The surface this antibody Fv covers, on a phage protein from Weissella, consists mostly of strands and their connecting loops, with exposed backbone and a mix of charged and nonpolar side chains. All structures and outcomes here come from computer modelling, and none has been measured.

Target sequence: MKAIKKPIPVDVWQAVAEKQFNGKTFIVIDGADPDEVKKLVAEGYKSIGNQKDLHFEVETLEGTMRGEIDDYLVRGVQGELYVIKKYIFEQTYDVIG

Starting Fv: VH: QVQLVQSGGGLVQPGGSLRVSCAASGFTIGDYGMDWVRQAPGKGFEWVGRSGREEHGGTTEYAASVRGRFTISRHTSEDLLYLELNTVKTEDTAVYFCARHTVTRTPGKPRSSGLGIWGQGTMVTVSS VL: DIQMTQSPSSVSASVGDRVIITCRASQGINNKLAWYQQKPGRAPRLLIYDASNLHSGVPSRFSGRGSGTEFTLTINSLQPEDFATYYCQQRFHSSYTFGGGTKVEIK

This is the structural model for those sequences.
Amino acid sequence: MKAIKKPIPVDVWQAVAEKQFNGKTFIVIDGADPDEVKKLVAEGYKSIGNQKDLHFEVETLEGTMRGEIDDYLVRGVQGELYVIKKYIFEQTYDVIG
Amino acid sequence: QVQLVQSGGGLVQPGGSLRVSCAASGFTIGDYGMDWVRQAPGKGFEWVGRSGREEHGGTTEYAASVRGRFTISRHTSEDLLYLELNTVKTEDTAVYFCARHTVTRTPGKPRSSGLGIWGQGTMVTVSS
Amino acid sequence: DIQMTQSPSSVSASVGDRVIITCRASQGINNKLAWYQQKPGRAPRLLIYDASNLHSGVPSRFSGRGSGTEFTLTINSLQPEDFATYYCQQRFHSSYTFGGGTKVEIK
């Protein structure tokens, strides 16, 4: 038997690099206002600001997972956070808003 | 019965390659995060890497000590996890364990509670 | 990486004793600390997750506490099957790190 999942929208954000006035680069969650970022941090998101190894990490069902610049942070249908590689997101998701 | 059964390993020369396998029984490996952890003889543990669920892009991460030399992959339809060790060094000598993340089902916030299921370990010896 | 320091490295104890093992993190890790038990020739067994939560099937004589940088594992009334090496592990960063271990030996 074959089936297709019902399409249930989820919240997504792209983690992007943003250069600051001091010349340092930080990872920010594109399109999230400060209140949303606070929620994401409480849910297990963190930005790692090591200039030689910029990335983000997320507490997930699969453990603490690493995400790279331009990867996506997703809040799933059960409220769980997870990371999707940019190229997989582009192959498997439609942006609707 | 949930378990992880390992195979492969053995003796390899520095600079060589080999593959360690981990077979899941009693659960679908594709639904879980999986780690490789090693223990050098008489020593403590070193995390080697992590493979995420294929649904999320099959994200992999490696410890700095093995990055670029080791590869984690899955054969999900067969419930298999692999660790490919390439360009091995004598300091890679260890027992290699595969391990599955255990999930705590807290209402509204399911997440990993740690490495709850472990394979029996596979010895890899790197020697001239 | 976050360094995890365990003490003592070994302890000699008798059946019935209370054993306390300490683990210290080089930076704050909130409550993201796990404890494992390992017997010779065996894979580790998860005992405690998130500093204080007993994993399924673990006897209640095991308990954990702590947050931030200081953590303890307590074995109340040591049993013969508890002679093993115990390891802490931080789960705060994706690159997991383990303590050096504490061997609990029969006196």

Numbering runs sequentially along each chain. HC and LC mark the binder's heavy and light chains, and all other residues belong to the target. The starting model has HC loops gathered around target Leu61 and Glu62, while the LC reaches Lys46, Glu57, Glu59 and Thr64. Each mutant is built on the current lead and compared with it.

The first mutant has serine in place of HC Arg53 and tyrosine in place of LC Phe92. The arginine forms a salt bridge and a backbone hydrogen bond with Glu62, and the phenylalanine rests against Lys46. This binder is predicted to be a much weaker hit than the starting design. The model cannot place it reliably, so there are no new contacts to read, and either substitution could be responsible.

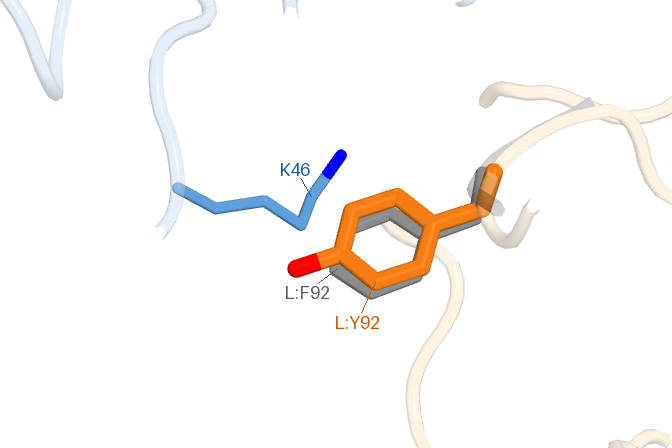
Tyrosine in place of LC Phe92, overlaid on the earlier pose near Lys46, with the old side chain gray, the new one orange and the target blue. The close-ups each come from a single predicted structure, whose polar contacts are dashed; the text goes by what most predictions agree on, which may be fewer bonds.

Next comes tyrosine in place of HC Arg50, which hydrogen-bonds to the Thr64 backbone and lies against Met65. The predicted result is a large setback, with no dependable binding mode. A rigid phenol probably cannot match the way arginine reaches a backbone oxygen while laying its flexible stem along methionine.

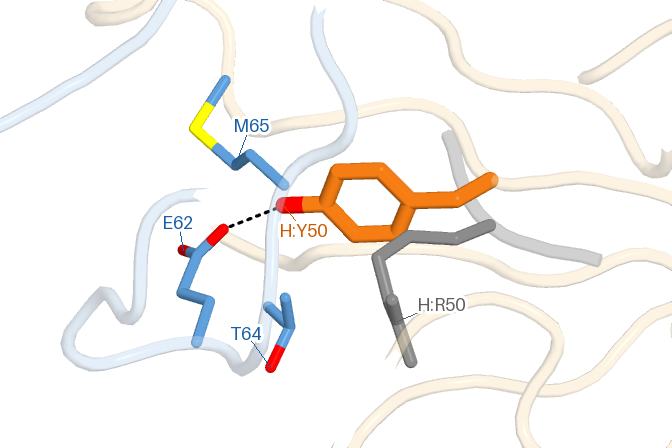
Tyrosine in place of HC Arg50, shown with target Glu62, Thr64 and Met65.

Aspartate in place of HC Gly33 adds a side chain where the binder only grazes Glu62. Modelled affinity is badly compromised, and the complex becomes uncertain. Repulsion between carboxylates is plausible, but so is a simple lack of room.

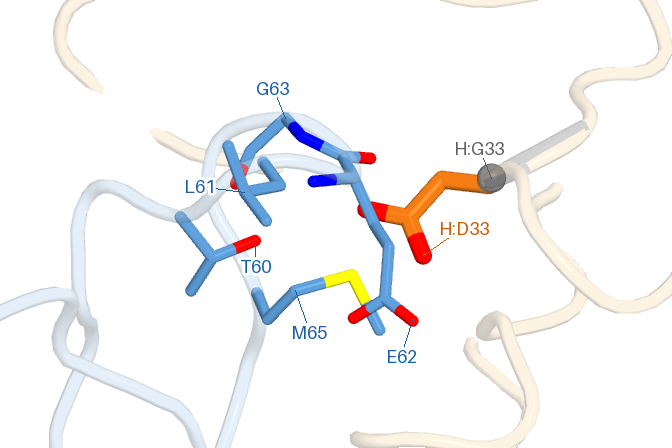
Aspartate in place of HC Gly33, overlaid on the earlier pose beside target Thr60 through Gly63 and Met65.

Arginine in place of HC Gly33 is then paired with glutamine in place of HC Arg111, whose side chain forms a salt bridge with Glu59. The binder comes out as a far weaker predicted hit, without a credible docking geometry. Added bulk and a lost charge pair are both suspects, and this mutant cannot separate them.

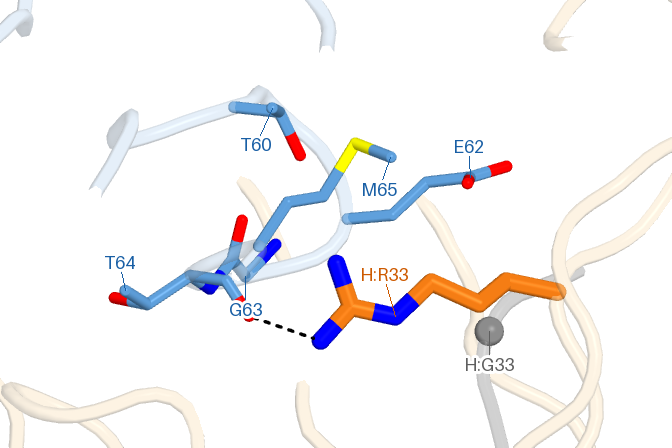
Arginine in place of HC Gly33, shown with target Thr60 and Glu62 through Met65.

Lysine in place of HC His101 alters a residue that contacts Glu62 and Gly63 and hydrogen-bonds to the Glu62 backbone. In the model this is a major setback, leaving no trustworthy pose. A positive charge near glutamate sounds attractive, but the compact ring's shape and hydrogen-bond geometry probably matter more.

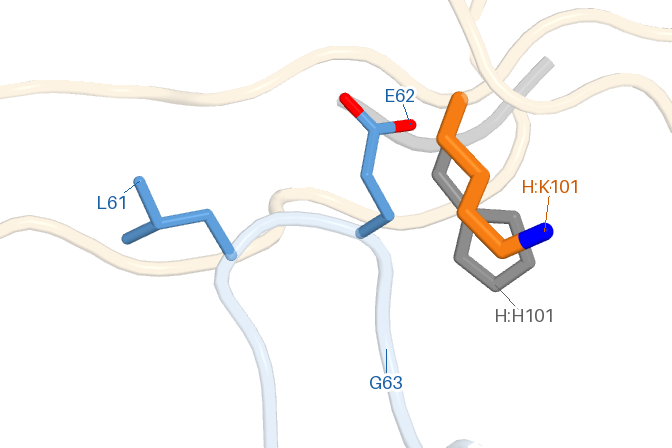
Lysine in place of HC His101, shown with target Leu61, Glu62 and Gly63.

Arginine in place of HC Gly33, at the edge of Glu62, now appears on its own. Predicted affinity falls sharply, and no settled complex emerges. This substitution is therefore enough to account for the earlier double mutant. Since both charges fare badly here, the likely requirement is glycine's small size or backbone freedom.

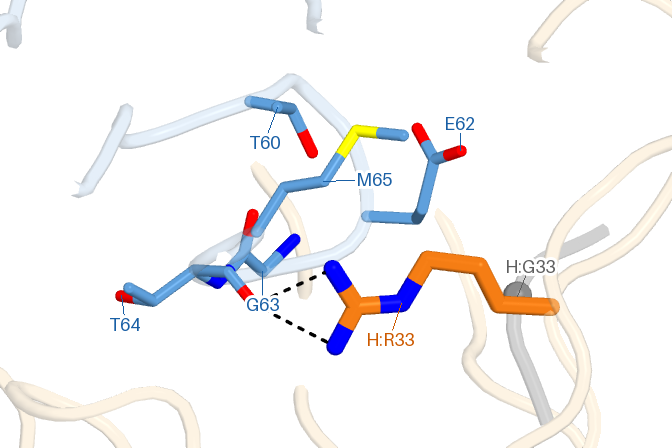
Arginine in place of HC Gly33 as a single substitution, beside target Thr60 and Glu62 through Met65.

The next mutant carries tryptophan in place of HC Tyr32, which just brushes Glu62, and asparagine in place of LC Arg91, whose backbone hydrogen-bonds to Thr64. It is a much weaker predicted hit than the current lead, and its placement is unreliable. Either side chain might support the shape of its loop, but the contacts do not explain the loss.

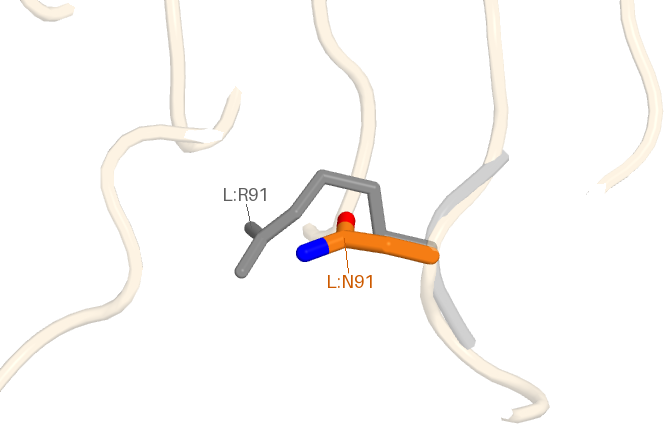
Asparagine in place of LC Arg91, overlaid on the earlier pose, with no target residue close enough to draw.

Threonine in place of HC Gly52 puts a small branched side chain where there is only glancing contact with Glu62 and Met65. The prediction is an improvement, and this becomes the current lead. Threonine packs against both residues, apparently filling space that glycine leaves empty. Nearby, HC Arg50 gains a hydrogen bond to the Glu62 backbone and HC Arg53 meets Leu61. There are costs: HC Arg53 loses its backbone bond to Glu62, and HC Glu55 sits near the like-charged Glu80.

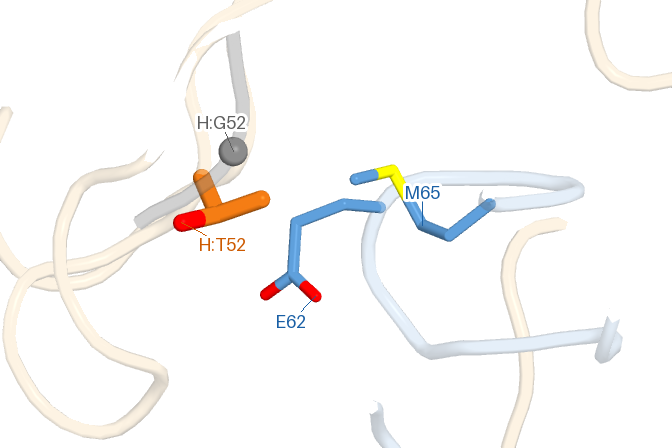
Threonine in place of HC Gly52, shown with target Glu62 and Met65.

On that background come asparagine in place of HC Arg111 and glutamine in place of LC Phe92, replacing the residues that pair with Glu59 and cover Lys46. Computed affinity is severely compromised, with no convincing pose. Losing either the salt bridge or the aromatic surface could do this, and their effects remain entangled.

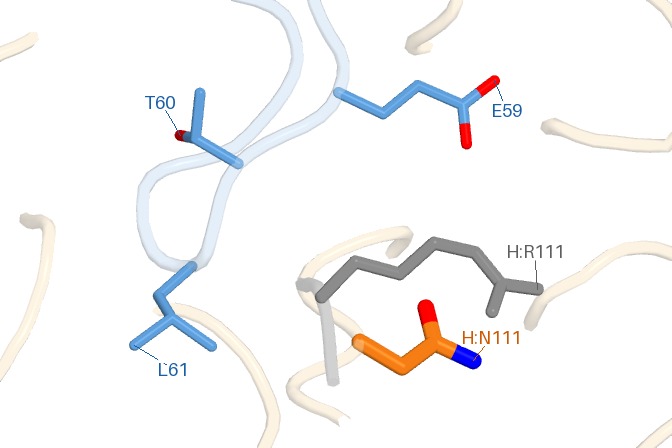
Asparagine in place of HC Arg111, overlaid on the earlier pose near target Glu59, Thr60 and Leu61.

Glycine in place of HC Thr52, which contacts Glu62 and Met65, is combined with tyrosine in place of LC His55, which has no stable target contact. The model rates this a weaker hit than the current lead. The tyrosine also stays clear of the target, while glycine gives up the packing and HC Arg50 loses its bond to the Glu62 backbone. That mirrors the earlier gain, making the reversion the likelier cause.

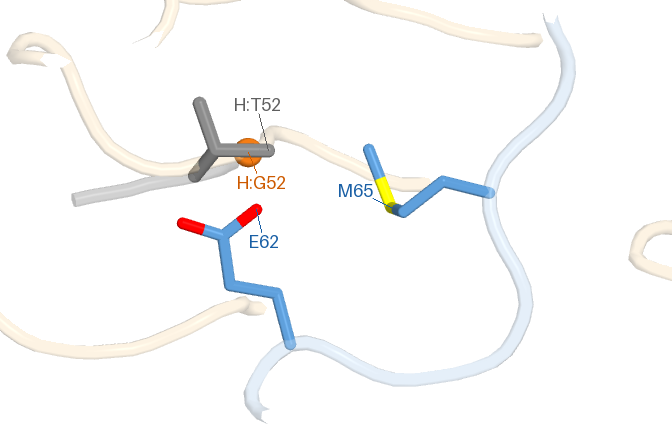
Glycine in place of HC Thr52, shown with target Glu62 and Met65.

Another pair is glycine in place of HC Val103, which leans on Leu61, and leucine in place of LC Tyr96, which in the current lead hydrogen-bonds to the Thr64 backbone. Together they are a predicted setback. Neither replacement keeps a lasting target contact, and HC Thr52 stops packing against Glu62. Both the lost hydrophobic contact and the missing hydroxyl may contribute.

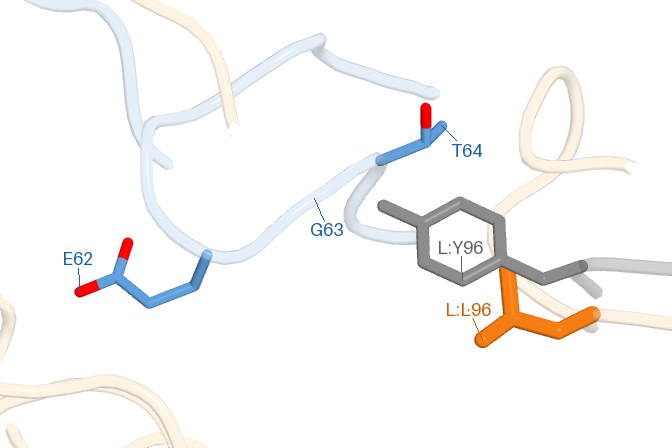
Leucine in place of LC Tyr96, shown with target Glu62, Gly63 and Thr64.

Isoleucine in place of HC Arg53 exchanges a side chain that touches Leu61 and forms a salt bridge with Glu62. Predicted affinity is roughly conserved, and the current lead stays. Isoleucine makes a backbone hydrogen bond to Glu62, which may offset the lost contacts. The positive charge appears dispensable, at least with HC Thr52 present.

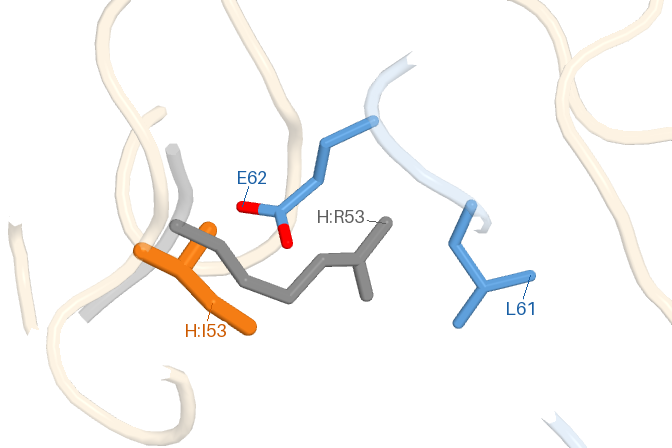
Isoleucine in place of HC Arg53, shown with target Leu61 and Glu62.

Isoleucine in place of HC Arg53 is next joined by tryptophan in place of LC Phe92, the ring against Lys46. This binder is a stronger predicted hit and takes over as the current lead, carrying both substitutions. Tryptophan keeps the packing and backbone bond at Lys46, isoleucine contacts Glu62, and HC Lys109 gains hydrogen bonds to the Glu43 and Glu59 backbones. Because isoleucine alone is neutral, tryptophan seems to make the difference on this background, perhaps by covering more of the lysine's nonpolar stem.

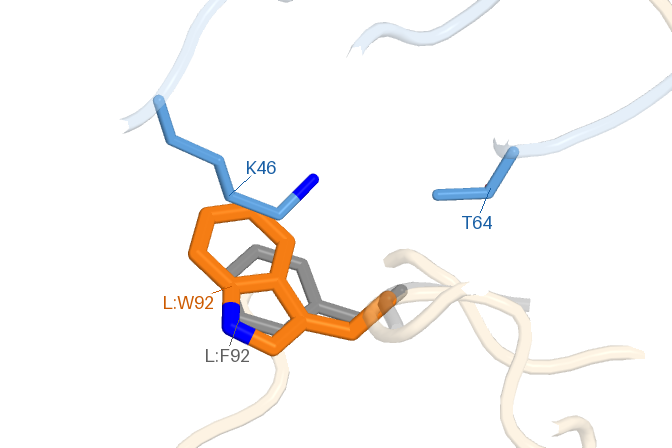
Tryptophan in place of LC Phe92, shown with target Lys46 and Thr64.

Glutamine in place of HC Ser112 comes with leucine in place of LC Trp92. The serine shares a backbone-to-backbone hydrogen bond with Thr60, and the tryptophan covers Lys46. The computed outcome is a large setback, with no reliable complex. Crowding near Thr60 and reduced coverage of Lys46 are both possible explanations.

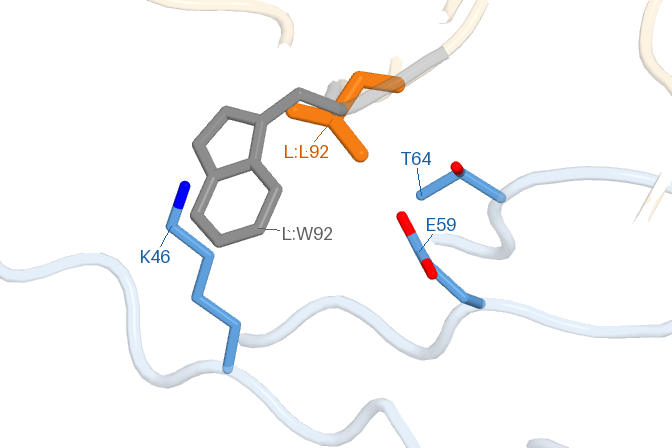
Leucine in place of LC Trp92, shown with target Lys46, Glu59 and Thr64.

Tyrosine in place of HC Arg111 changes the residue that lies along Glu59 and pairs with its charge. Modelled affinity is compromised, although a pose survives. The ring settles against Thr60, Leu61 and Glu80, and HC Pro110 gains contacts with Ala42, Glu43 and Gly44. This new packing apparently cannot repay the lost salt bridge and the hydrogen bonds that HC Arg50 and HC Lys109 give up.

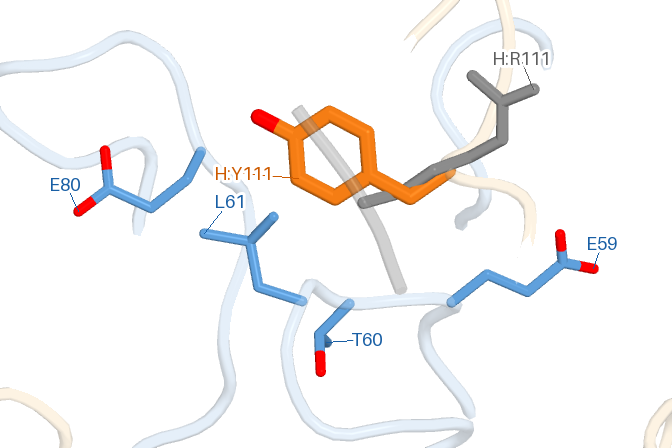
Tyrosine in place of HC Arg111, shown with target Glu59, Thr60, Leu61 and Glu80.

Glutamine in place of HC Arg111 and aspartate in place of HC Ser112 alter the neighbors that hold Glu59 and Thr60. The result is a far weaker predicted hit that the model cannot dock with confidence. Swapping a positive charge for a negative one along this loop probably suits the acidic patch poorly, though neither substitution is isolated.

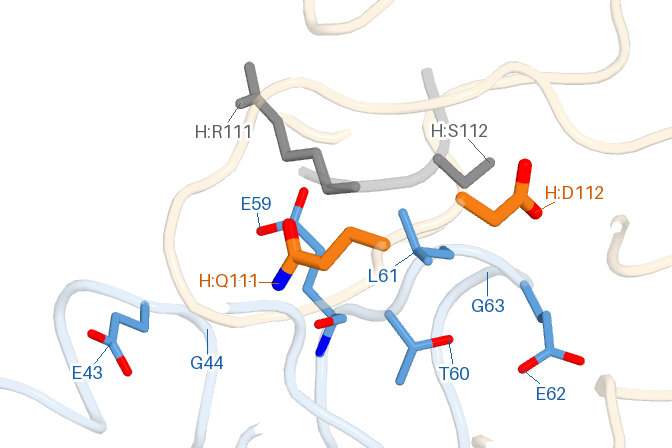
Glutamine in place of HC Arg111 and aspartate in place of HC Ser112, overlaid on the earlier pose near target Glu43, Gly44 and Glu59 through Gly63.

Asparagine in place of HC Ser112 changes only the residue bonded to the Thr60 backbone. It is a severe predicted setback, again without a dependable pose. Although the bond uses main-chain atoms, side-chain size may decide whether the chains can approach closely enough. That would also fit the mutants carrying glutamine or aspartate here.

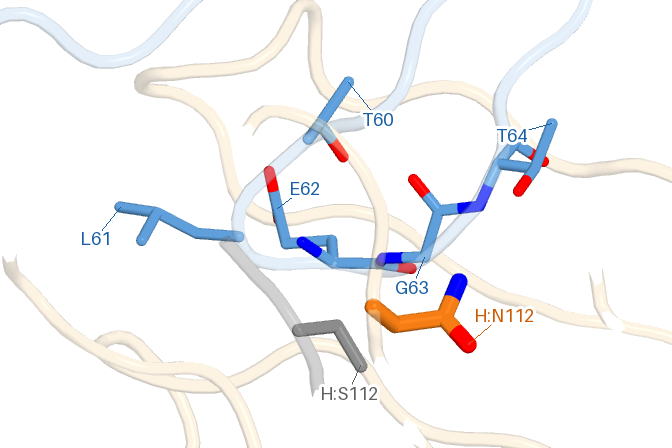
Asparagine in place of HC Ser112, shown with target Thr60 through Thr64.

Aspartate in place of HC Thr102, which makes no persistent target contact, is paired with serine in place of HC Lys109, which bonds to the Glu43 and Glu59 backbones and touches Glu43, Gly79 and Leu81. Predicted affinity improves, and both substitutions enter the current lead. Aspartate stays off the target, while serine contacts Glu43 and bonds to it through its own backbone. HC His56 gains packing and a hydrogen bond with Glu80, and HC Glu55 pairs with Lys5, although LC Tyr96 loses its Thr64 bond. The loop may seat better overall, but neither substitution can be credited separately.

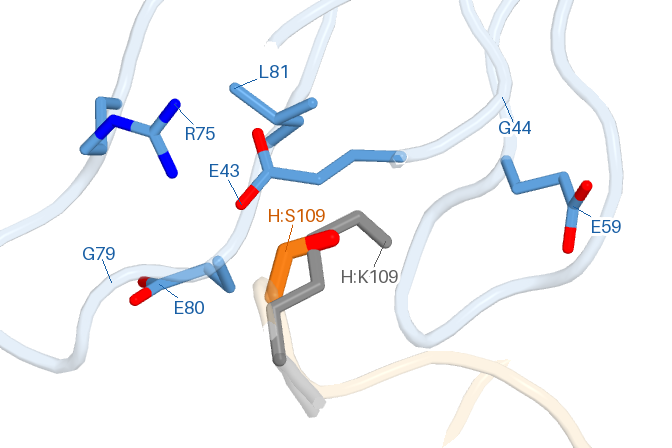
Serine in place of HC Lys109, shown with target Glu43, Gly44, Glu59, Arg75, Gly79, Glu80 and Leu81.

That mutant is the best design overall, carrying HC Thr52, Ile53, Asp102 and Ser109 plus LC Trp92. Its interface is modelled with confidence, and it is predicted to bind far better than the starting design.

Final Fv: VH: QVQLVQSGGGLVQPGGSLRVSCAASGFTIGDYGMDWVRQAPGKGFEWVGRSTIEEHGGTTEYAASVRGRFTISRHTSEDLLYLELNTVKTEDTAVYFCARHDVTRTPGSPRSSGLGIWGQGTMVTVSS VL: DIQMTQSPSSVSASVGDRVIITCRASQGINNKLAWYQQKPGRAPRLLIYDASNLHSGVPSRFSGRGSGTEFTLTINSLQPEDFATYYCQQRWHSSYTFGGGTKVEIK

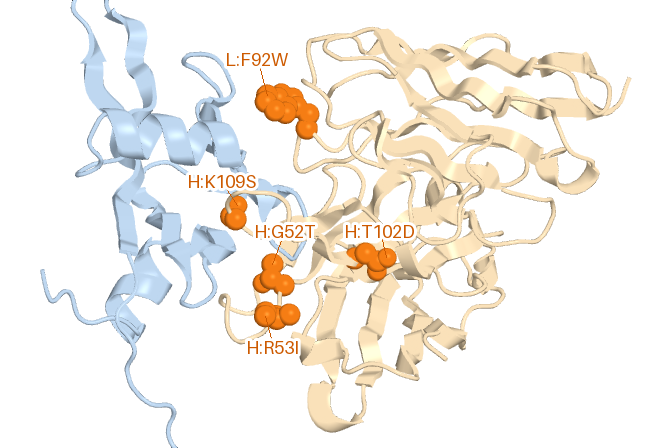
The final complex, with the target pale blue, the binder pale orange and side chains that differ from the start as orange spheres.

The predictions favor a close fit around the target stretch from Glu59 to Met65. Its backbone wants well-positioned hydrogen-bond partners, supplied by HC Arg50, HC His101 and the main chain of a small residue at HC 112. Glu62 and Met65 reward modest packing from threonine at HC 52, while Glu59 prefers arginine at HC 111. Leu61 is covered by the nonpolar HC Val103 and Pro110, and Lys46 appears to suit a broad aromatic ring at LC 92. Around this core, the best model has HC His56 against Glu62, Glu80 and Tyr82, and LC Ser94 bonded to Glu57.

The models argue against charged side chains in place of HC Gly33, anything bulkier than serine at HC 112, and trading HC Arg50 or Arg111 for tyrosine. They also discourage adding positive charge just because glutamates are nearby: lysine at HC 101 fares badly, and the best design does without the original charges at HC 53 and 109.